Target, a KTSC domain-containing protein: MYSYELYLNILITINKYIMNIKVSNLVSDSGNNIANQFSIRTPKGRYFQSYDSMIAFVPYHGLIKLDATYWDYSRTTSKYRNKFLGLTTDQIKQRIKDKTIKLTNLNK

Starting nanobody, numbered sequentially rather than by an antibody scheme: QLQLQESGPGLVKPSETLSLTCTVSGGSITNIIYEWSWIRQPPGKGLEWIGHIYNGVAPEYNPSLENRVTISVDTSKNQFSLKLSSVTAADTAVYYCARSRFGYFGPLAVEYRGQGTLVTVSS

Here is the predicted structure of the unmutated complex.
């Protein structure tokens, strides 16, 4: 059992450094930036953007959301969507079917 | 049920590289709502955030350490690691790994951490 004081000090320390919206590239398994594939950290969750299209939103609370129009738009979109979500296309389709992933309009 | 355990040498010589591994059990390191963090506390001093990693995205580091620090993930072993190069006595500290997430109560909340491991930098 960890002391309450140590937990609070860790929490305070981490929050000194992290208050921003941040855009980062997805990275390959070798650590290289992947062009035009972005993770966007916001106070409410993380977005995945492929080129100019918002594809996915992983909220800190609630269901994963996918853009109804663009979520499966191309082979490139699907590849990097799967990398971002840590899920296969078949897993994503099953979760849409059982309503643990929601299709919505993320682009307006 | 989630457990984090730090491992690595407890003694490191000055100018060498400090290397630690955090083994995660009872949950997946690829869980997409969590950040995986390294934190340290030098003796008699306050806690210092070293950095964190979100799987599939470049790590984020404390600016005061970023030139010397590397955090990496090994998803096949469900582990994440810390390397801190060119250490001095100032790097002597208890090192903690932690699972954290962003939330409405702040940009980052720590939910689980390891017990900590003392690393001494000494000749």
């Amino acid at each position: 059992m960890y002391s309450y004081e140590l937990y609070l000090n860790i929490l305070i320390t981490i929050n000194k450094y992290i208050m921003n919206i941040k855009v980062s590239n997805l990275v390959s398994d070798s650590g290289n930036n992947i062009a035009n594939q972005f993770s966007i950290r916001t106070p409410k969750g993380r977005y995945f953007q492929s080129y100019d299209s918002m594809i996915a939103f992983v909220p800190y609370h609630g269901l994963i959301k996918l853009d109804a129009t663009y979520w499966d738009y191309s082979r490139t979109t699907s590849k990097y969507r799967n990398k971002f979500l840590g899920l296969t296309t078949d897993q994503i389709k099953q979760r849409i079917k059982d309503k643990t992933i929601k299709l919505t309009n993320l682009n307006k | 049920q989630l457990q984090l355990q730090e491992s690595g040498p407890g003694l490191v010589k000055p100018s060498e590289t400090l290397s630690l591994t955090c083994t995660v059990s009872g949950g997946s390191i690829t869980n997409i709502i969590y950040e995986w963090s390294w934190i340290r506390q030098p003796p008699g001093k306050g806690l210092e955030w070293i950095g964190h990693i979100y799987n599939g995205v470049a790590p984020e580091y404390n600016p005061s350490l970023e030139n010397r620090v590397t955090i990496s993930v090994d998803t096949s072993k469900n582990q994440f690691s810390l390397k801190l190069s060119s250490v001095t006595a100032a790097d002597t500290a208890v090192y903690y790994c932690a699972r954290s997430r962003f939330g409405y109560f702040g940009p980052l909340a720590v939910e689980y951490r390891g017990q900590g491991t003392l690393v001494t930098v000494s000749s």

Every verdict on binding comes from a predicted interface, so structures and outcomes alike are computed, not measured.

The first candidate, Tyr54Asp + Phe102Gly, ranks far lower than the starting design, which remains the template for further edits. In that design, Tyr54 in CDR2 rests against target Arg46, and Phe102 in CDR3 lies among target Ile18, Arg41 and Tyr60. The candidate cannot be placed reliably on the target. Lost aromatic packing is a likely cause, though the share of each ring is unknown.

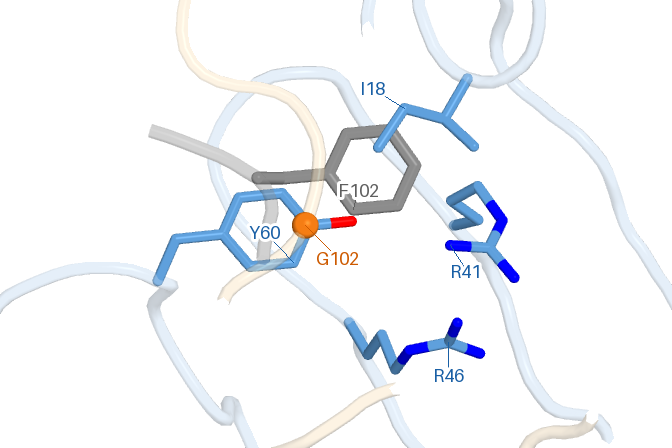
Phe102Gly beside target Ile18, Arg41, Arg46 and Tyr60, with the old side chain gray, the new one orange and target residues blue. These views use one predicted model apiece and draw its polar contacts as dashes; some don't hold up in repeat predictions, and the text doesn't count them.

With Tyr104Phe + Pro107Ile, both in CDR3, predicted affinity decreases. The template's Tyr104 contacts target Lys44 and His61, and its Pro107 contacts target Met19. The edits remove a hydroxyl and a backbone constraint. Either could matter to the loop, but the new binding geometry is too uncertain to tell.

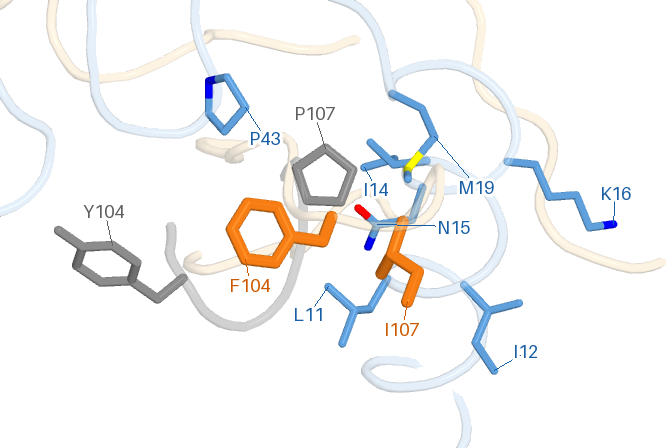
Tyr104Phe + Pro107Ile laid onto the template's pose, with target residues including Ile14, Asn15, Met19 and Pro43.

Glu60Val + Gly103Tyr is predicted to destabilize the complex severely. Glu60 in CDR2 lies against target Lys22 and forms a salt bridge with target Arg41, which valine cannot do. Gly103 in CDR3 only grazes target Tyr60 and His61, and may leave little room for a ring. Both explanations are inferences, since the candidate has no dependable pose.

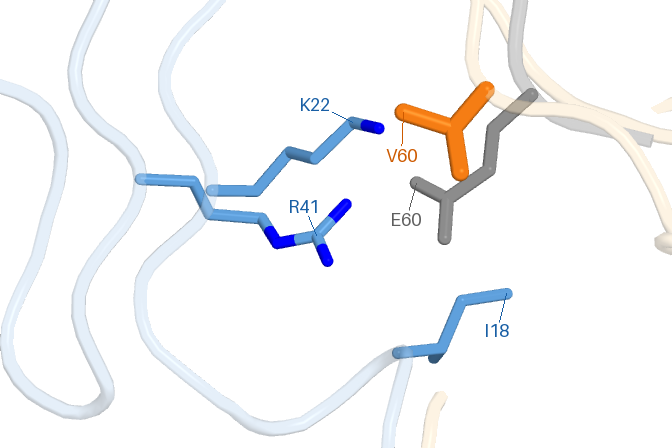
Glu60Val with target Ile18, Lys22 and Arg41.

Tyr54Trp + Phe105Pro ranks higher and becomes the template. Tryptophan keeps the contact with target Arg46 and extends to target Val58 and Phe84, a hydrophobic surface that plausibly suits the larger ring. In CDR3, Pro105 meets target Ile18, whereas phenylalanine had no consistent partner. The binder also shifts: its Asn55 gains a hydrogen bond to the backbone of target Phe84, and the backbone bond with target Val27 passes from binder Gly56 to Val57. Neither edit can take the credit alone.

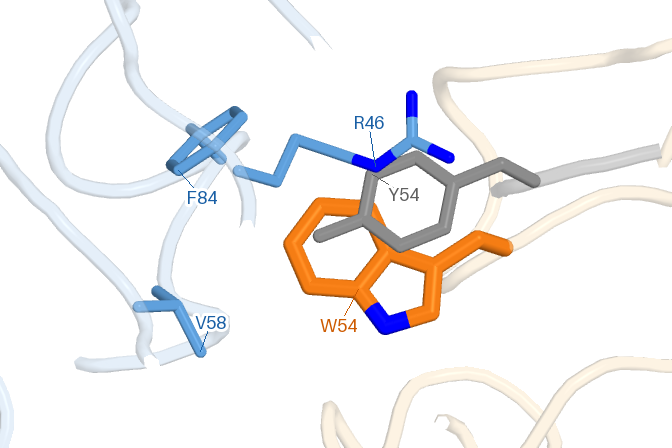
Tyr54Trp with target Arg46, Val58 and Phe84.

Trp54Glu leaves predicted affinity about level, and the template keeps tryptophan. Glutamate gives up target Val58 and Phe84 but stays against target Arg46 and forms salt bridges with both it and Arg41. As the pose adjusts, binder Ile32 picks up the two hydrophobic residues, while binder Val57 loses contacts. Charge pairing appears able to stand in for aromatic packing here.

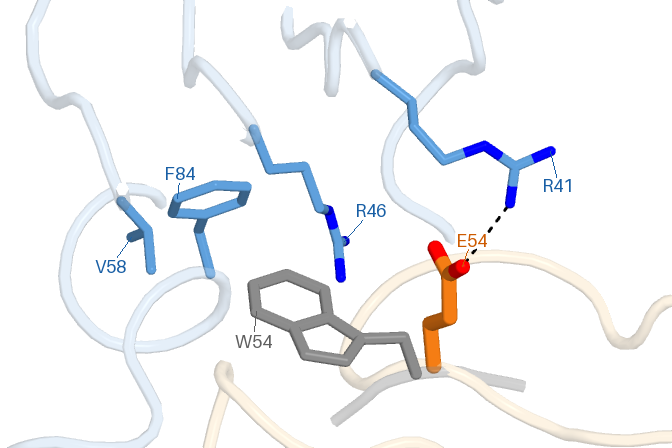
Trp54Glu with target Arg41, Arg46, Val58 and Phe84.

The CDR3 edit Leu108Ile is computed to be roughly neutral and is not carried forward. The side chain moves from target Leu11 to Ile14 in a shifted pose, and binder Gln1 reaches target Tyr4. One aliphatic contact seems about as useful as the other.

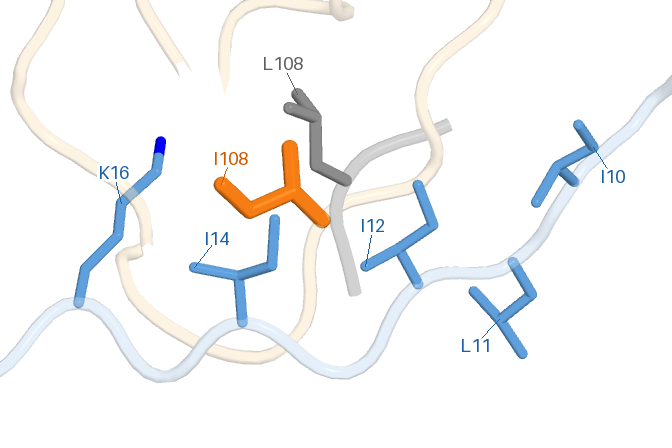
Leu108Ile with target Ile10, Leu11, Ile12, Ile14 and Lys16.

With Trp54Tyr + Ala109Trp, the modelled interface deteriorates. Tyrosine holds on to target Arg46 and Phe84 but does not reach Val58. In CDR3, Trp109 finds target Tyr7, where alanine made no lasting contact. The smaller ring at 54 may be the cost, although the pose moves and the added bulk at 109 could also be responsible.

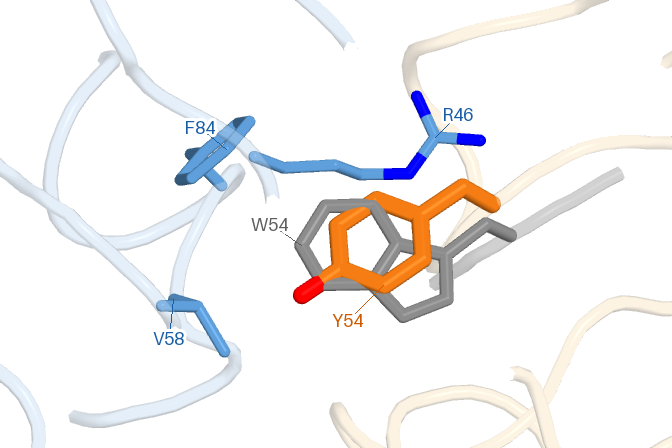
Trp54Tyr with target Arg46, Val58 and Phe84.

Gly56Ile + Ala58Thr, both in CDR2, ranks lower than the template. Position 56 only brushes target Val27 before and after, and position 58 adds a glancing contact with target Phe84 to those with Ser39 and Arg46. Elsewhere, some contacts form while binder Pro63 loses target Tyr17. The β-branched side chains gain little packing and may strain the loop.

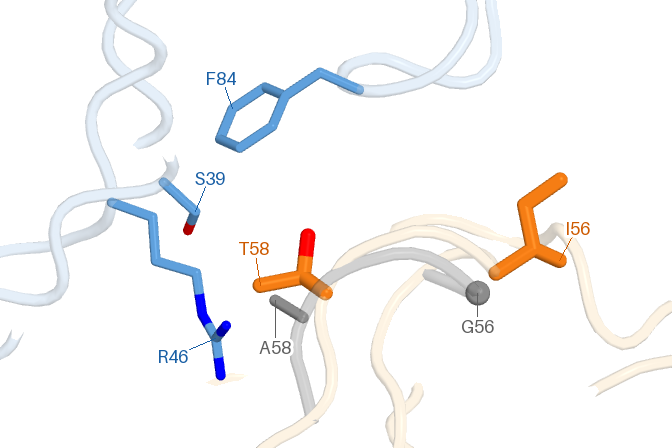
Gly56Ile + Ala58Thr with target Ser39, Arg46 and Phe84.

Glu35Trp + Pro107Tyr is computed to be strongly unfavorable. In this template, Glu35 in CDR1 has no regular target partner, and Pro107 sits against target Leu11. No trustworthy arrangement emerges for the candidate. Two large aromatics could crowd the binder's loops, but the contacts do not establish a cause.

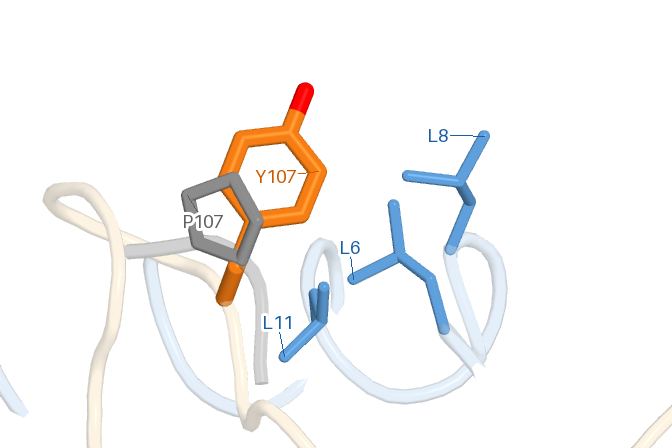
Pro107Tyr laid onto the template's pose, with target Leu6, Leu8 and Leu11.

With Arg101Pro + Pro105Val, predicted affinity increases, and both CDR3 edits enter the template. Position 101 makes no sustained target contact as either residue, while position 105 moves from target Ile18 to Tyr17. In the shifted pose, binder Asn55 gains a hydrogen bond to the backbone of target Lys83, and binder Pro63 leaves target Tyr17. Relocating the proline may shape the loop more suitably, and valine fits a hydrophobic helix face, but the effects are not separated.

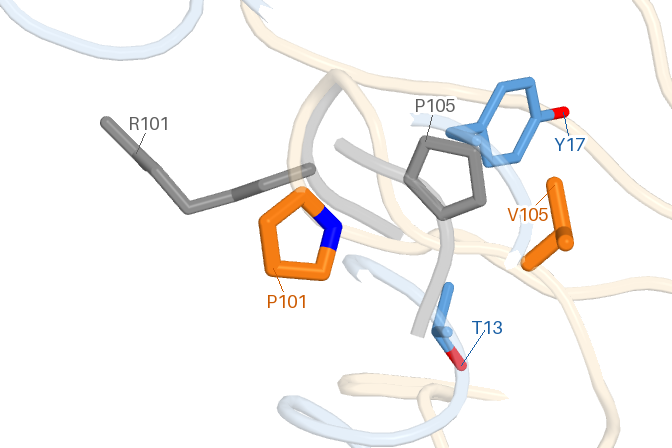
Arg101Pro + Pro105Val with target Thr13 and Tyr17, the earlier binder laid onto the new pose.

His52Ile is predicted to stabilize the complex and is carried into the template. Histidine at this CDR2 position only skims target Arg46, and isoleucine has no persistent target contact. The benefit is therefore probably indirect: the binder resettles, and its framework Trp49 comes against target Tyr17.

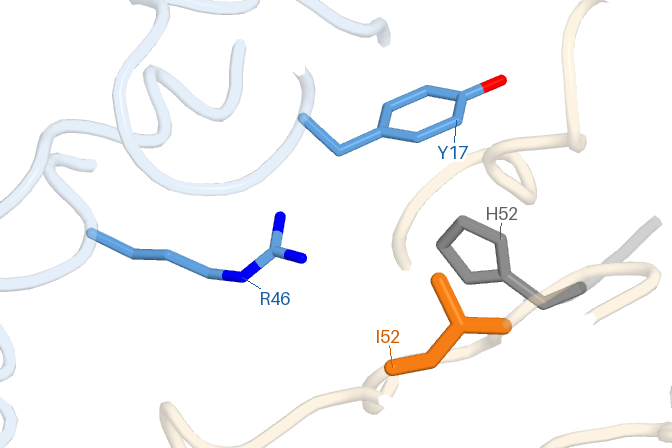
His52Ile with target Tyr17 and Arg46.

For Val57Asp + Phe102Ser, predicted affinity decreases sharply. Val57 in CDR2 lies against target Ser39 and Phe84, and Phe102 now nestles among target Arg46, Val58, Pro59 and Tyr60. The candidate's placement is unresolved. A charge beside an aromatic ring and a small polar group in place of phenylalanine could each undo useful packing.

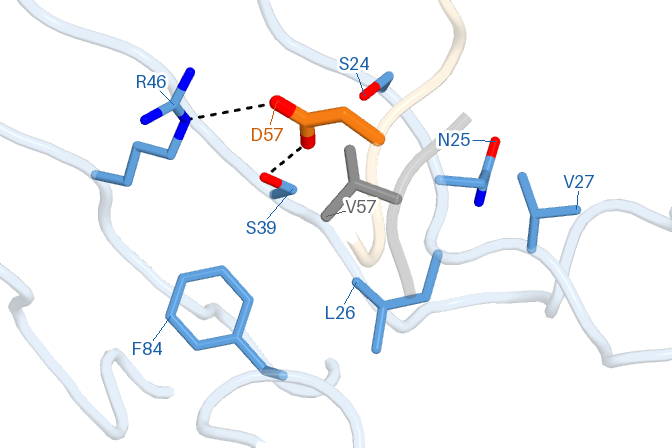
Val57Asp with target residues including Asn25, Val27, Ser39, Arg46 and Phe84.

Ile32Ala + Trp54Ile ranks far below the template. In CDR1, alanine keeps target Leu85 and makes a backbone hydrogen bond to target Arg46, but loses Val58. Binder Ile54 retains target Arg46 without Phe84. The pose shifts, pulling binder Val57 off target Ser39 and Phe84 and breaking the backbone bond between binder Ala58 and target Asn25. Shrinking both side chains probably leaves this hydrophobic patch poorly covered.

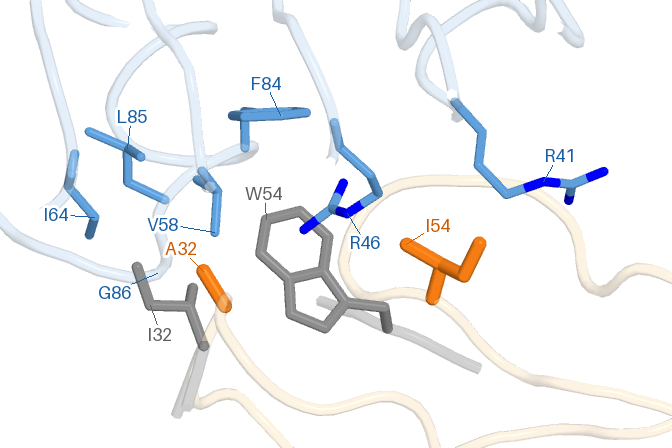
Ile32Ala + Trp54Ile with target residues including Arg46, Val58, Phe84 and Leu85.

Under Ile32Val + Leu108Asp, the modelled interface deteriorates greatly. Valine still touches target Val58 and Leu85, and position 108 has no stable target contact before or after. As the binder moves, its Val57 loses target Phe84 and its Glu35 gains a salt bridge with target Arg46. These modest changes do not explain so large a decline.

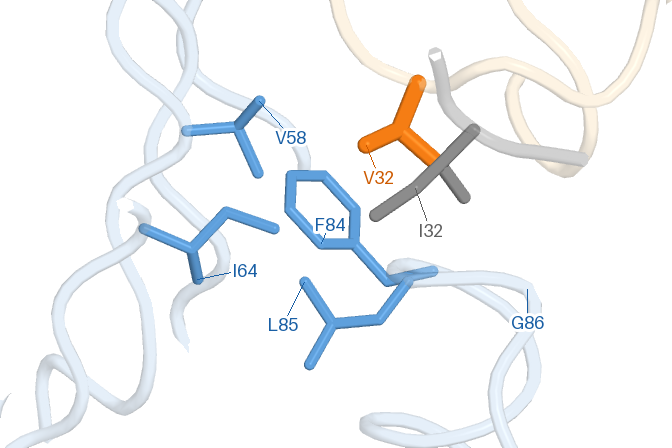
Ile32Val with target Val58, Ile64, Phe84, Leu85 and Gly86.

Gly56Ile on its own is computed to be highly unfavorable. The residue keeps its backbone hydrogen bond with target Val27 and adds packing against target Lys83 and Phe84. However, binder Asn55 loses its hydrogen bonds to the backbone of those same residues, and binder Val57 slides from target Ser39 to Ser24. The new side chain seems to displace its neighbors. A preference for glycine also fits the lower rank of Gly56Ile + Ala58Thr.

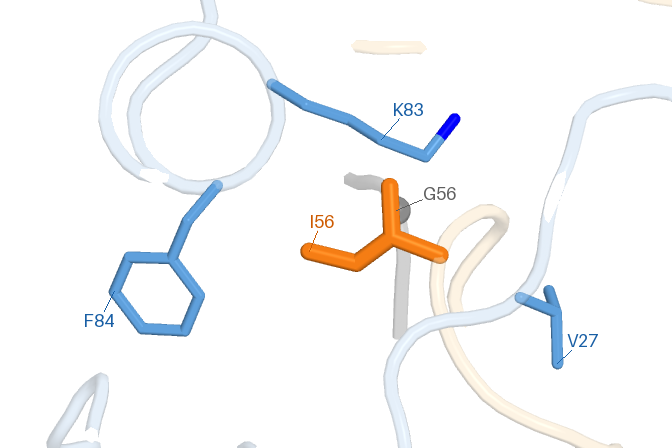
Gly56Ile with target Val27, Lys83 and Phe84.

Asn55Phe + Phe102Leu is predicted to destabilize the complex greatly. A phenylalanine side chain cannot reproduce Asn55's hydrogen bonds to the backbone of target Lys83 and Phe84. Leucine at 102 stays hydrophobic but lacks the flat ring that lay among target Arg46, Val58, Pro59 and Tyr60. With no reliable model of the new complex, either loss may be responsible.

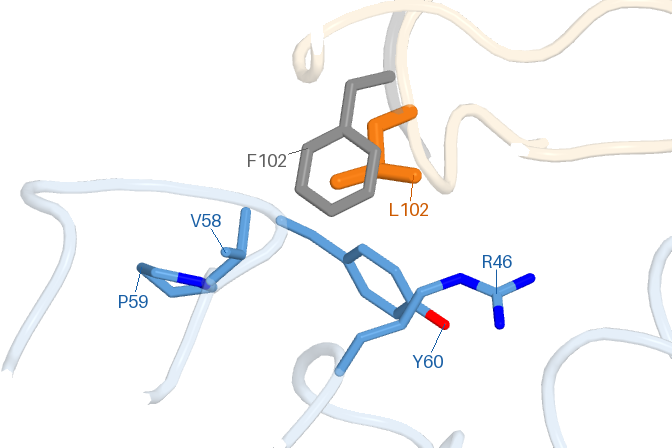
Phe102Leu with target Arg46, Val58, Pro59 and Tyr60.

Ile32Val + Val105Pro ranks lower. The shorter residue at 32 keeps target Leu85 but this time loses Val58. Proline at 105 touches target Ile14, Tyr17 and Ile18, where the template's valine meets only Ile18. Binder Val57 and Ala58 lose their respective contacts with target Phe84 and Asn25. Binder Thr75 gains hydrogen bonds to target Asp29, but binder Asp74 brings a like charge close to it. A loosened CDR2 and that repulsion may outweigh the added contacts.

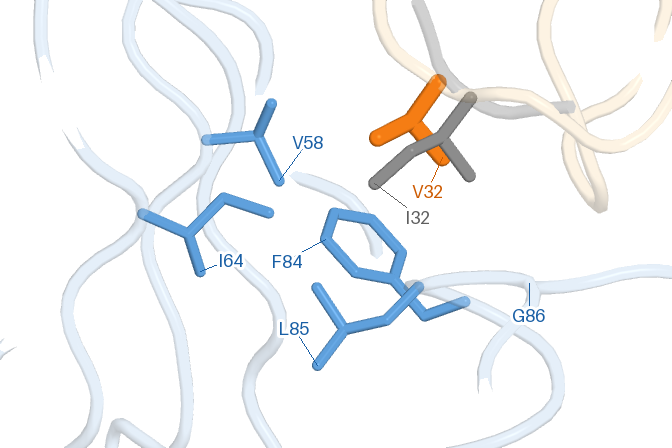
Ile32Val with target Val58, Ile64, Phe84, Leu85 and Gly86.

Gly106Val + Leu108Lys, both in CDR3, leaves the ranking essentially unchanged, so the template stands. Valine reaches target Leu11 where glycine had no regular contact, while binder Phe102 loses target Pro59, perhaps an even trade. Lysine at 108, like the leucine it replaces, finds no steady partner.

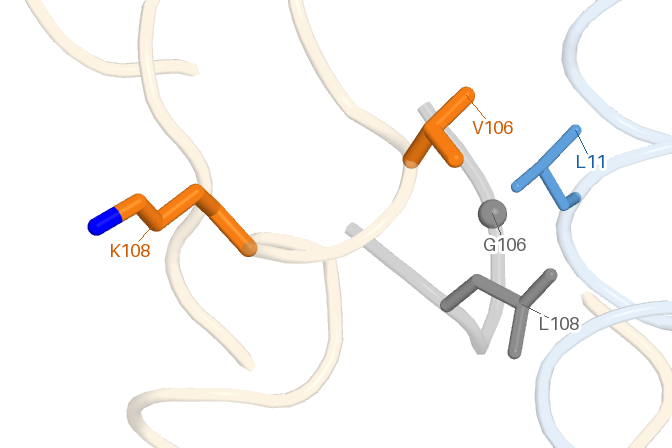
Gly106Val + Leu108Lys with target Leu11, the earlier binder laid onto the new pose.

The best design overall carries His52Ile + Tyr54Trp + Arg101Pro + Phe105Val. It ranks far higher than the start, and its interface is predicted with confidence.

Its sequence: QLQLQESGPGLVKPSETLSLTCTVSGGSITNIIYEWSWIRQPPGKGLEWIGIIWNGVAPEYNPSLENRVTISVDTSKNQFSLKLSSVTAADTAVYYCARSPFGYVGPLAVEYRGQGTLVTVSS

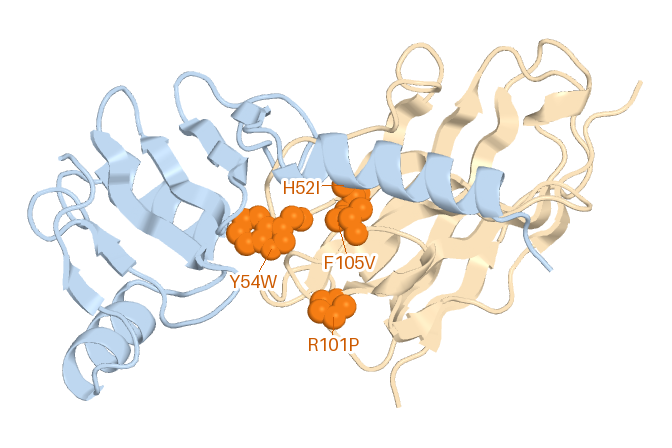
The whole final complex, with the target pale blue, the binder pale orange and side chains that differ from the start as orange spheres.

The predictions favor a binder that covers the target's hydrophobic Val58, Phe84 and Leu85 while engaging nearby Arg41 and Arg46. Binder Ile32 supplies aliphatic packing against target Val58 and Leu85. Binder Trp54 spans target Arg46 and Phe84, and glutamate there does about as well where tested, apparently through salt bridges. Binder Phe102 sets a ring against target Arg46 and Val58 through Tyr60, while binder Glu60 pairs with both arginines. Every candidate that replaces Ile32, Glu60 or Phe102 ranks lower, though always with a second edit present.

They also favor a CDR2 that lies close against the target backbone. On the binder, that means a hydrogen-bonding asparagine at 55, glycine at 56, a compact nonpolar valine at 57 and a small alanine at 58, with the main chain bonded to target Val27 and Asn25. The target helix bearing Ile10, Tyr17 and Ile18 takes nonpolar contacts from binder Trp49, Pro63, Val105 and Pro107, plus a backbone hydrogen bond from binder Tyr61. Behind these contacts, isoleucine is preferred to histidine at binder position 52, and proline at 101 is favorable in combination with Val105.

Binder position 108 appears more tolerant, accepting isoleucine or, alongside Val106, lysine, although the candidate with aspartate there ranks far lower. The predictions argue against shrinking the hydrophobic anchors without a compensating interaction, removing the acid at 60, and adding bulk at 56 that gains packing at the expense of the neighboring hydrogen bonds.